# Minibinder interface with I-Kappa-B like protein N1

Target, I-Kappa-B like protein N1 from Microplitis demolitor bracovirus: MEFSVRTIINNKVYINGENLLHAMCRHGNSLALSIIAQSINKNYQYLLNEYNREGRKCIHIAAVMHKGQVATELIIILLNFGADVNGRVLCTGDTVLHIAVYLKDYYLAEWLCRRSGININARNICRTHTISNSTEEKR

Starting design, a 68-residue minibinder: MSPREELLELLRKKIRLLEEAAEKGGVSKEIAEEWKKAYRAIIEFVDSMPGIFGDLLKEMKEELAKSN

Backbone model:
Amino acid sequence: MEFSVRTIINNKVYINGENLLHAMCRHGNSLALSIIAQSINKNYQYLLNEYNREGRKCIHIAAVMHKGQVATELIIILLNFGADVNGRVLCTGDTVLHIAVYLKDYYLAEWLCRRSGININARNICRTHTISNSTEEKR
Amino acid sequence: MSPREELLELLRKKIRLLEEAAEKGGVSKEIAEEWKKAYRAIIEFVDSMPGIFGDLLKEMKEELAKSN
Repeated sequence: MEFSVRTIINNKVYINGENLLHAMCRHGNSLALSIIAQSINKNYQYLLNEYNREGRKCIHIAAVMHKGQVATELIIILLNFGADVNGRVLCTGDTVLHIAVYLKDYYLAEWLCRRSGININARNICRTHTISNSTEEKR
Repeated sequence: MSPREELLELLRKKIRLLEEAAEKGGVSKEIAEEWKKAYRAIIEFVDSMPGIFGDLLKEMKEELAKSN
């Protein structure tokens, strides 16, 4: 039996639509994120795939809010917990690689290009009139 | 006591144990401060997000209690 999704989804209260993993990625303390990821059951891996109000998963928050080694460390922890390196922002279709290239985070972009299963040719589906001078990472 | 309060108590205890270990020379001051920062970040989240599921918080507390 299910109640309204907005009312009782597992009795969670989300700040700004963000769950535990969103919040920790926004904070940016990789040791704290590692402690949490090691402390929760694999049944909570669904938190990796929940969207915040901007349509972002926690892996995207790591790439948007942080850069270089810090963003990379957060993403490593998320991938080890089972995140999809090719996960997409809901409305734009951006992967973390698109975000890294757009934000000119070349440390992260280079690291991402070396990941097994990375899709370097992914295309944004929800591109609108705001995209003009973006350069795709070539690999 | 609620699962949230129990987890907060455990996290604060871990910070105190790190402070004691650093005073006794059992851990470097730099390492202790790094871990204290991490526990404080978790405390801030847990304390600021009322209504977080009791089962999740209980599981976190049980797992963190194992790693002294």

The site is mostly helical. Target residues L20, A23, M24, L31, A32, I35, I36 and I40 form a hydrophobic surface, with H27 and N29 toward one end and S39, N41 and Y44 toward the other. Binder helix 2 lays W35, A38, I42 and F45 along this surface, while helix 3 brings L56, E59 and M60 to the loop around target I40.

All structures and binding effects described here are computed, and none has been measured in an experiment.

## Helix 2 and the loop that follows it

The K37Q and A41V mutant is predicted to bind better than the starting design. Binder position 37 only grazes target N29 as either lysine or glutamine. At position 41, alanine rests against target H27, and valine keeps that contact while also reaching A32. The extra methyl groups plausibly fill space at the edge of the hydrophobic surface, though neither replacement is tested alone. This mutant becomes the current lead.

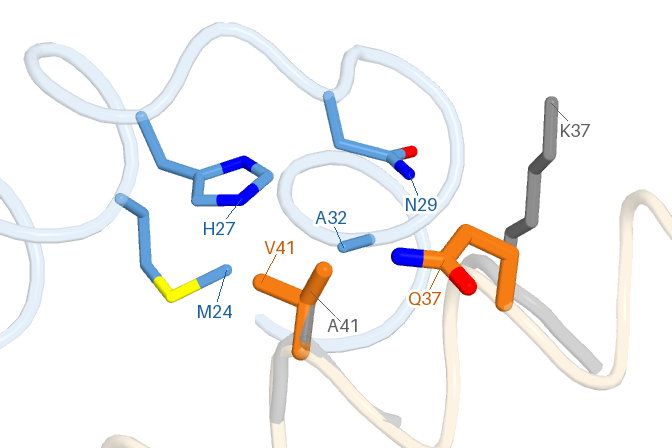
A41V and K37Q with target M24, H27, N29 and A32, with old side chains in gray, new ones in orange and target residues in blue. Each close-up shows one of several predicted models, with close polar atoms joined by dashes; the text follows the consensus of the predictions, so the two can differ.

M49N with K58R leaves predicted binding about the same. In the binder loop, M49 lies against target I15, N19 and L20, whereas asparagine meets target Y14 and I15 and hydrogen bonds to the I15 backbone. That bond may offset the lost hydrophobic contact. Binder position 58 makes no lasting contact either way, and neither replacement is kept.

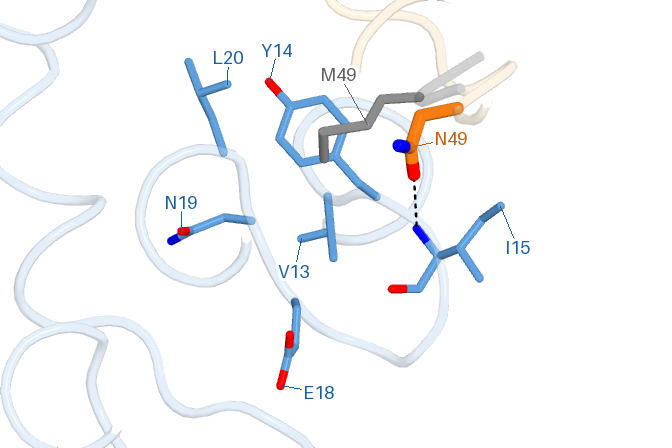
M49N with target V13, Y14, I15, E18, N19 and L20.

A38N brings a large predicted loss. Binder A38 sits against target L31 and A32, and with asparagine there the binder cannot be placed reliably. The likely reason is that a snug, nonpolar spot suited to a methyl group has little room for an amide and few partners for its hydrogen bonds. Alanine stays.

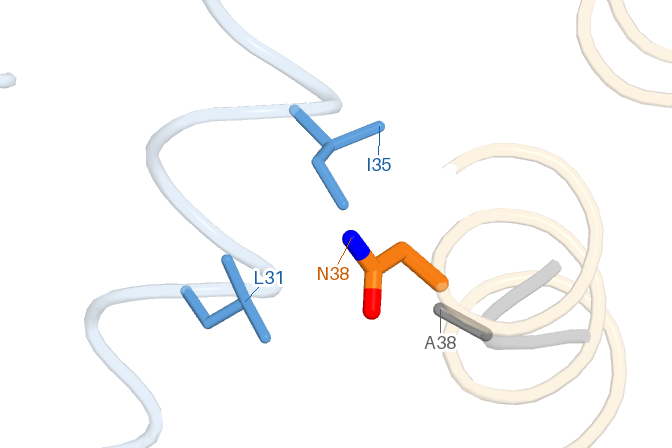
A38N near target L31 and I35, with the old binder laid onto the new pose.

The I42L mutant is far less likely to bind, by the model. Binder I42 contacts target A32, I35 and I36 in the middle of the site, while the leucine version has no dependable bound arrangement. The two side chains match in size and are both hydrophobic, so the fit probably depends on where the chain branches. The current lead retains isoleucine.

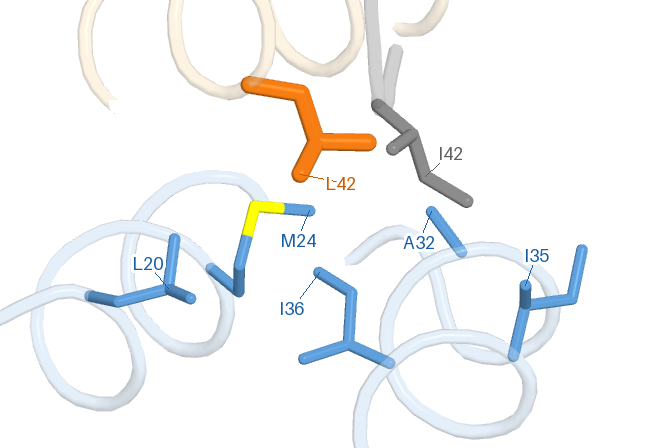
I42L among target L20, M24, A32, I35 and I36.

## The rim of the site

Together, E34W and E59T are expected to reduce affinity sharply. Binder E34 only brushes target L31, and E59 lies against target N41 and Y44, hydrogen bonding to N41. The mutant docks differently: W34 meets target H27, G28 and N29, with a backbone hydrogen bond to H27, while T59 touches target I35 and bonds to S39. These new contacts apparently do not make up for the original arrangement. The loss cannot be assigned to either replacement, and both are dropped.

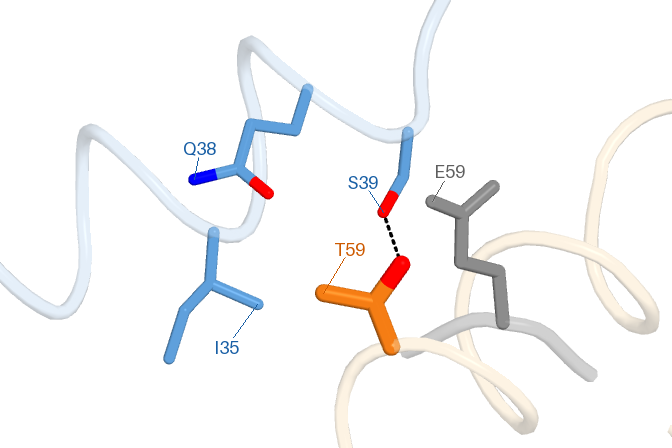
E59T near target I35, Q38 and S39, with the old binder superimposed on the new pose.

E34Q with P50D is predicted to destabilize the complex. Binder position 34 still only skims target L31. In the binder loop, proline's contact with target R6 gives way to a salt bridge and a backbone hydrogen bond, but M49 loses target L20 and E59 loses target N41. Removing a rigid proline may let the binder shift at a cost greater than the salt bridge repays, although its effect is not isolated. Neither replacement carries forward.

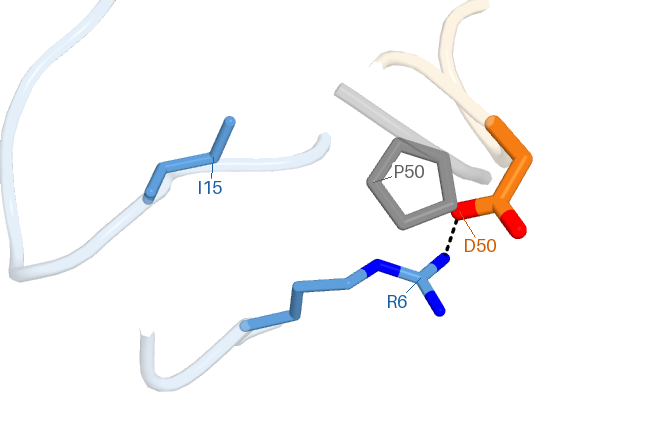
P50D with target R6 and I15.

## Helix 3 and the ends of helix 2

M60I is expected to enhance affinity. Methionine at this helix 3 position contacts target I36 and I40, and isoleucine keeps both while adding S39. A branched, less flexible side chain may fill this hydrophobic space with less freedom to lose on binding. M60I joins K37Q and A41V in the current lead.

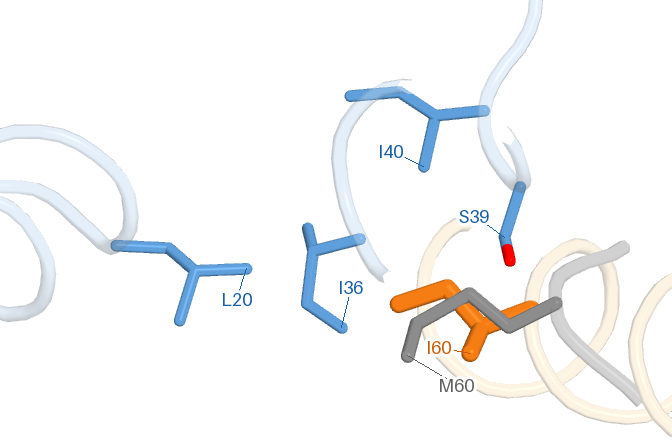
M60I with target L20, I36, S39 and I40.

The L17E and S48D mutant is predicted to bind worse. Binder position 17, on helix 1, has no sustained target contact in either form. Position 48 trades a faint touch on target Y14 for equally faint ones on F3 and I15. Binder F53 and D55 pick up target N11, while E59 loses target Y44. These shifts do not clearly explain the result; a charge in place of leucine might also disturb the binder's own fold. The pair is set aside.

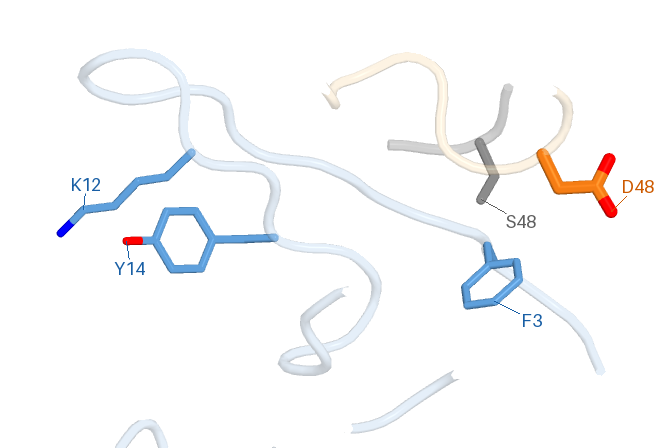
S48D with target F3, K12 and Y14.

W35Y makes no appreciable difference to predicted affinity. Tyrosine covers target L31 and I35 just as tryptophan does, which suggests that a smaller aromatic ring is enough for this patch. The current lead keeps W35.

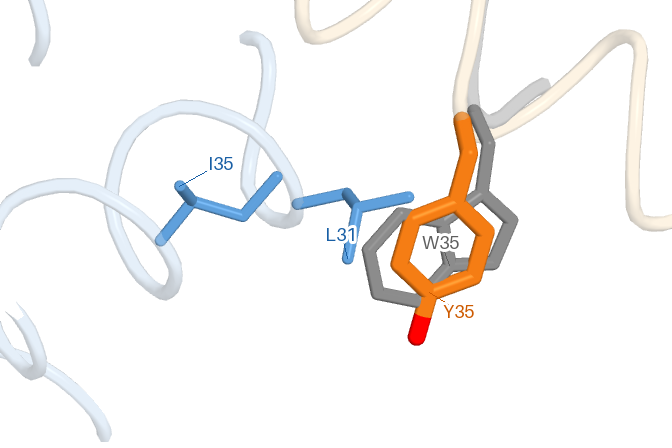
W35Y beside target L31 and I35.

Combining A38W and D55W is predicted to destabilize the complex severely. Beforehand, binder A38 fits against target L31 and A32, and D55 has only a glancing contact with target Y44. Afterward, the binder's placement is too uncertain to read contacts from. Crowding at position 38 would agree with the A38N result, but D55W may contribute too. Both are discarded.

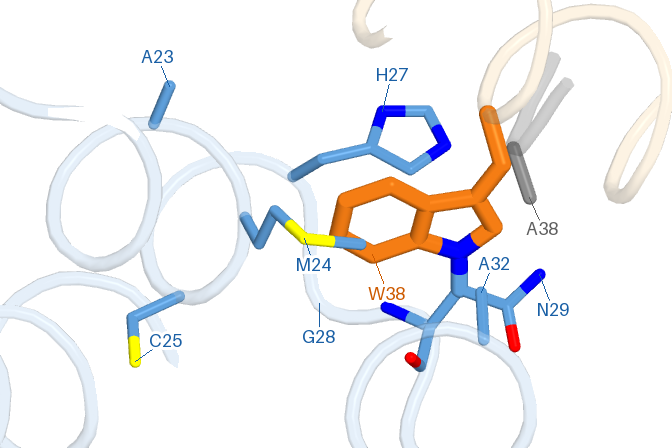
A38W with target A23, M24, C25, H27, G28, N29 and A32, with the old binder laid onto the new pose.

E59K gives a predicted loss. The binder's glutamate hydrogen bonds to both the backbone and side chain of target N41 and rests against Y44. Lysine only brushes target S39, I40 and N41. Its charged amine cannot accept hydrogen bonds as a carboxylate does, which probably loosens the hold on this loop. E59 remains.

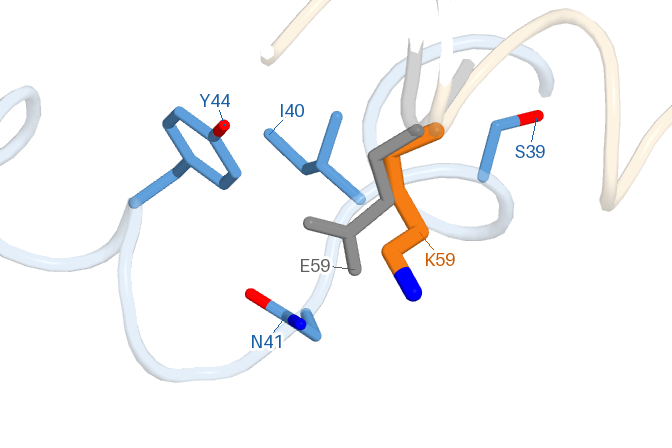
E59K with target S39, I40, N41 and Y44.

With E63Y, the design is about as likely to bind as the current lead, by the model. Glutamate contacts target S39, and tyrosine keeps this while also reaching and hydrogen bonding to target Q38. Among other shifts, binder M49 loses target L20 and I60 loses target I40, so gains at the edge may be cancelled by poorer hydrophobic packing. The replacement is not adopted.

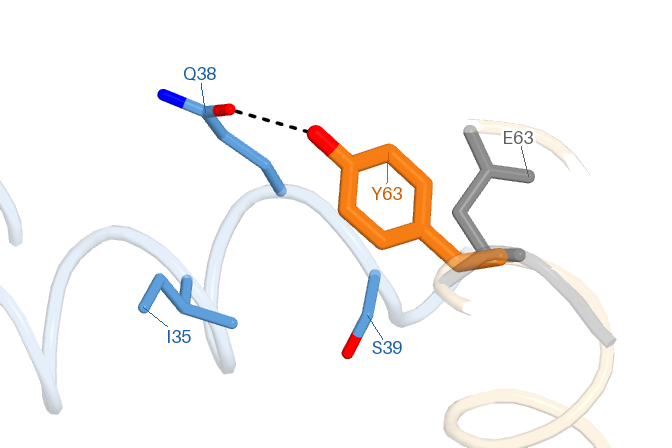
E63Y with target I35, Q38 and S39.

## The hydrophobic face of helix 2

W35M is expected to reduce affinity. Tryptophan spans target L31 and I35, but methionine reaches only L31, and binder E59 also loses a hydrogen bond to target N41. Taken with W35Y, this suggests that the position needs the breadth of a ring as well as hydrophobicity. Tryptophan stays.

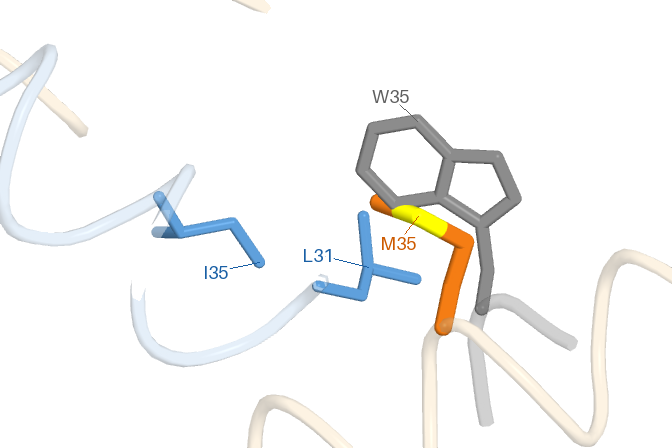
W35M beside target L31 and I35.

F45I with D47E yields a predicted gain. Binder F45 contacts target A23, M24 and H27, while isoleucine keeps only A23 and M24. Binder position 47 has no lasting target contact before or after. The contacts alone do not explain the gain. A more compact side chain may seat better at 45, or glutamate may favor the helix more than aspartate does at 47. Both replacements enter the current lead.

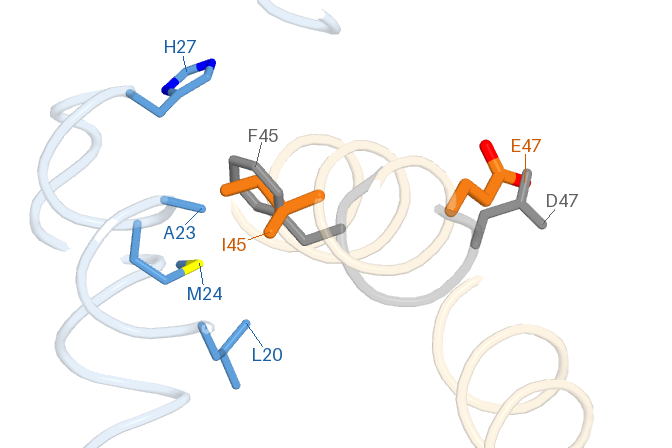
F45I and D47E with target L20, A23, M24 and H27.

The Y39F and E44D mutant is predicted to bind about as well as the current lead. Phenylalanine preserves tyrosine's contact with target I35, so the hydroxyl appears dispensable. Shortening binder E44 removes only a marginal contact with target H27. Elsewhere, binder M49 gains target I8 and I9, while L56 loses target I40. Neither replacement is kept.

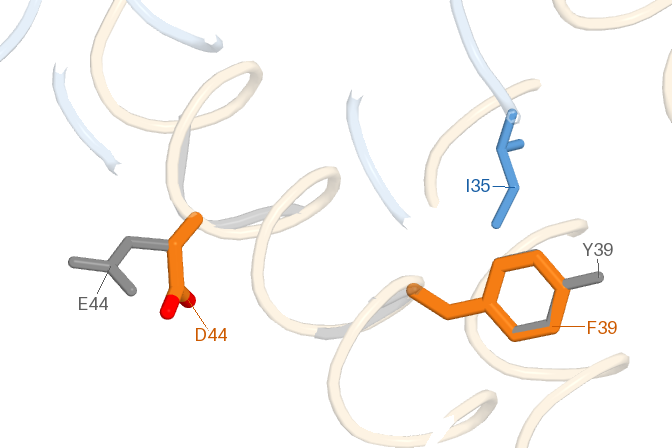
Y39F and E44D with target I35, with the old binder superimposed on the new pose.

## The whole interface

The best design carries K37Q, A41V, F45I, D47E and M60I. It is predicted to bind far better than the starting design, and its interface is modelled with confidence.

Final sequence: MSPREELLELLRKKIRLLEEAAEKGGVSKEIAEEWKQAYRVIIEIVESMPGIFGDLLKEIKEELAKSN

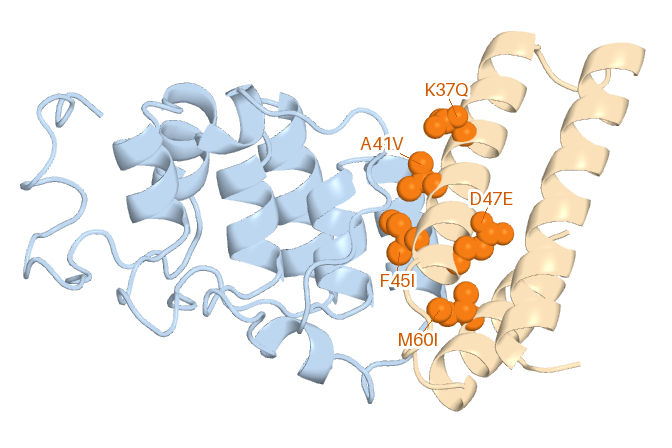
The final complex, with the target in pale blue, the binder in pale orange and side chains that differ from the start as orange spheres.

The predictions favor a closely fitted hydrophobic face on binder helix 2. That means an aromatic ring at 35 across target L31 and I35, alanine at 38 against target L31 and A32, and isoleucine at 42 against target A32, I35 and I36. Valine at 41 and isoleucine at 45 also suit this face, although each is seen only after a paired replacement. On helix 3, the predictions favor isoleucine at 60 against target I36, S39 and I40, and glutamate at 59 to hydrogen bond with target N41.

Binder positions 39, 44, 49, 58 and 63 appear to tolerate the alternatives tried. The changes to avoid, by the model, are a larger side chain at 38, leucine at 42, methionine at 35 and lysine at 59, along with new rim contacts that come at the expense of the central packing or the bonds to target N41.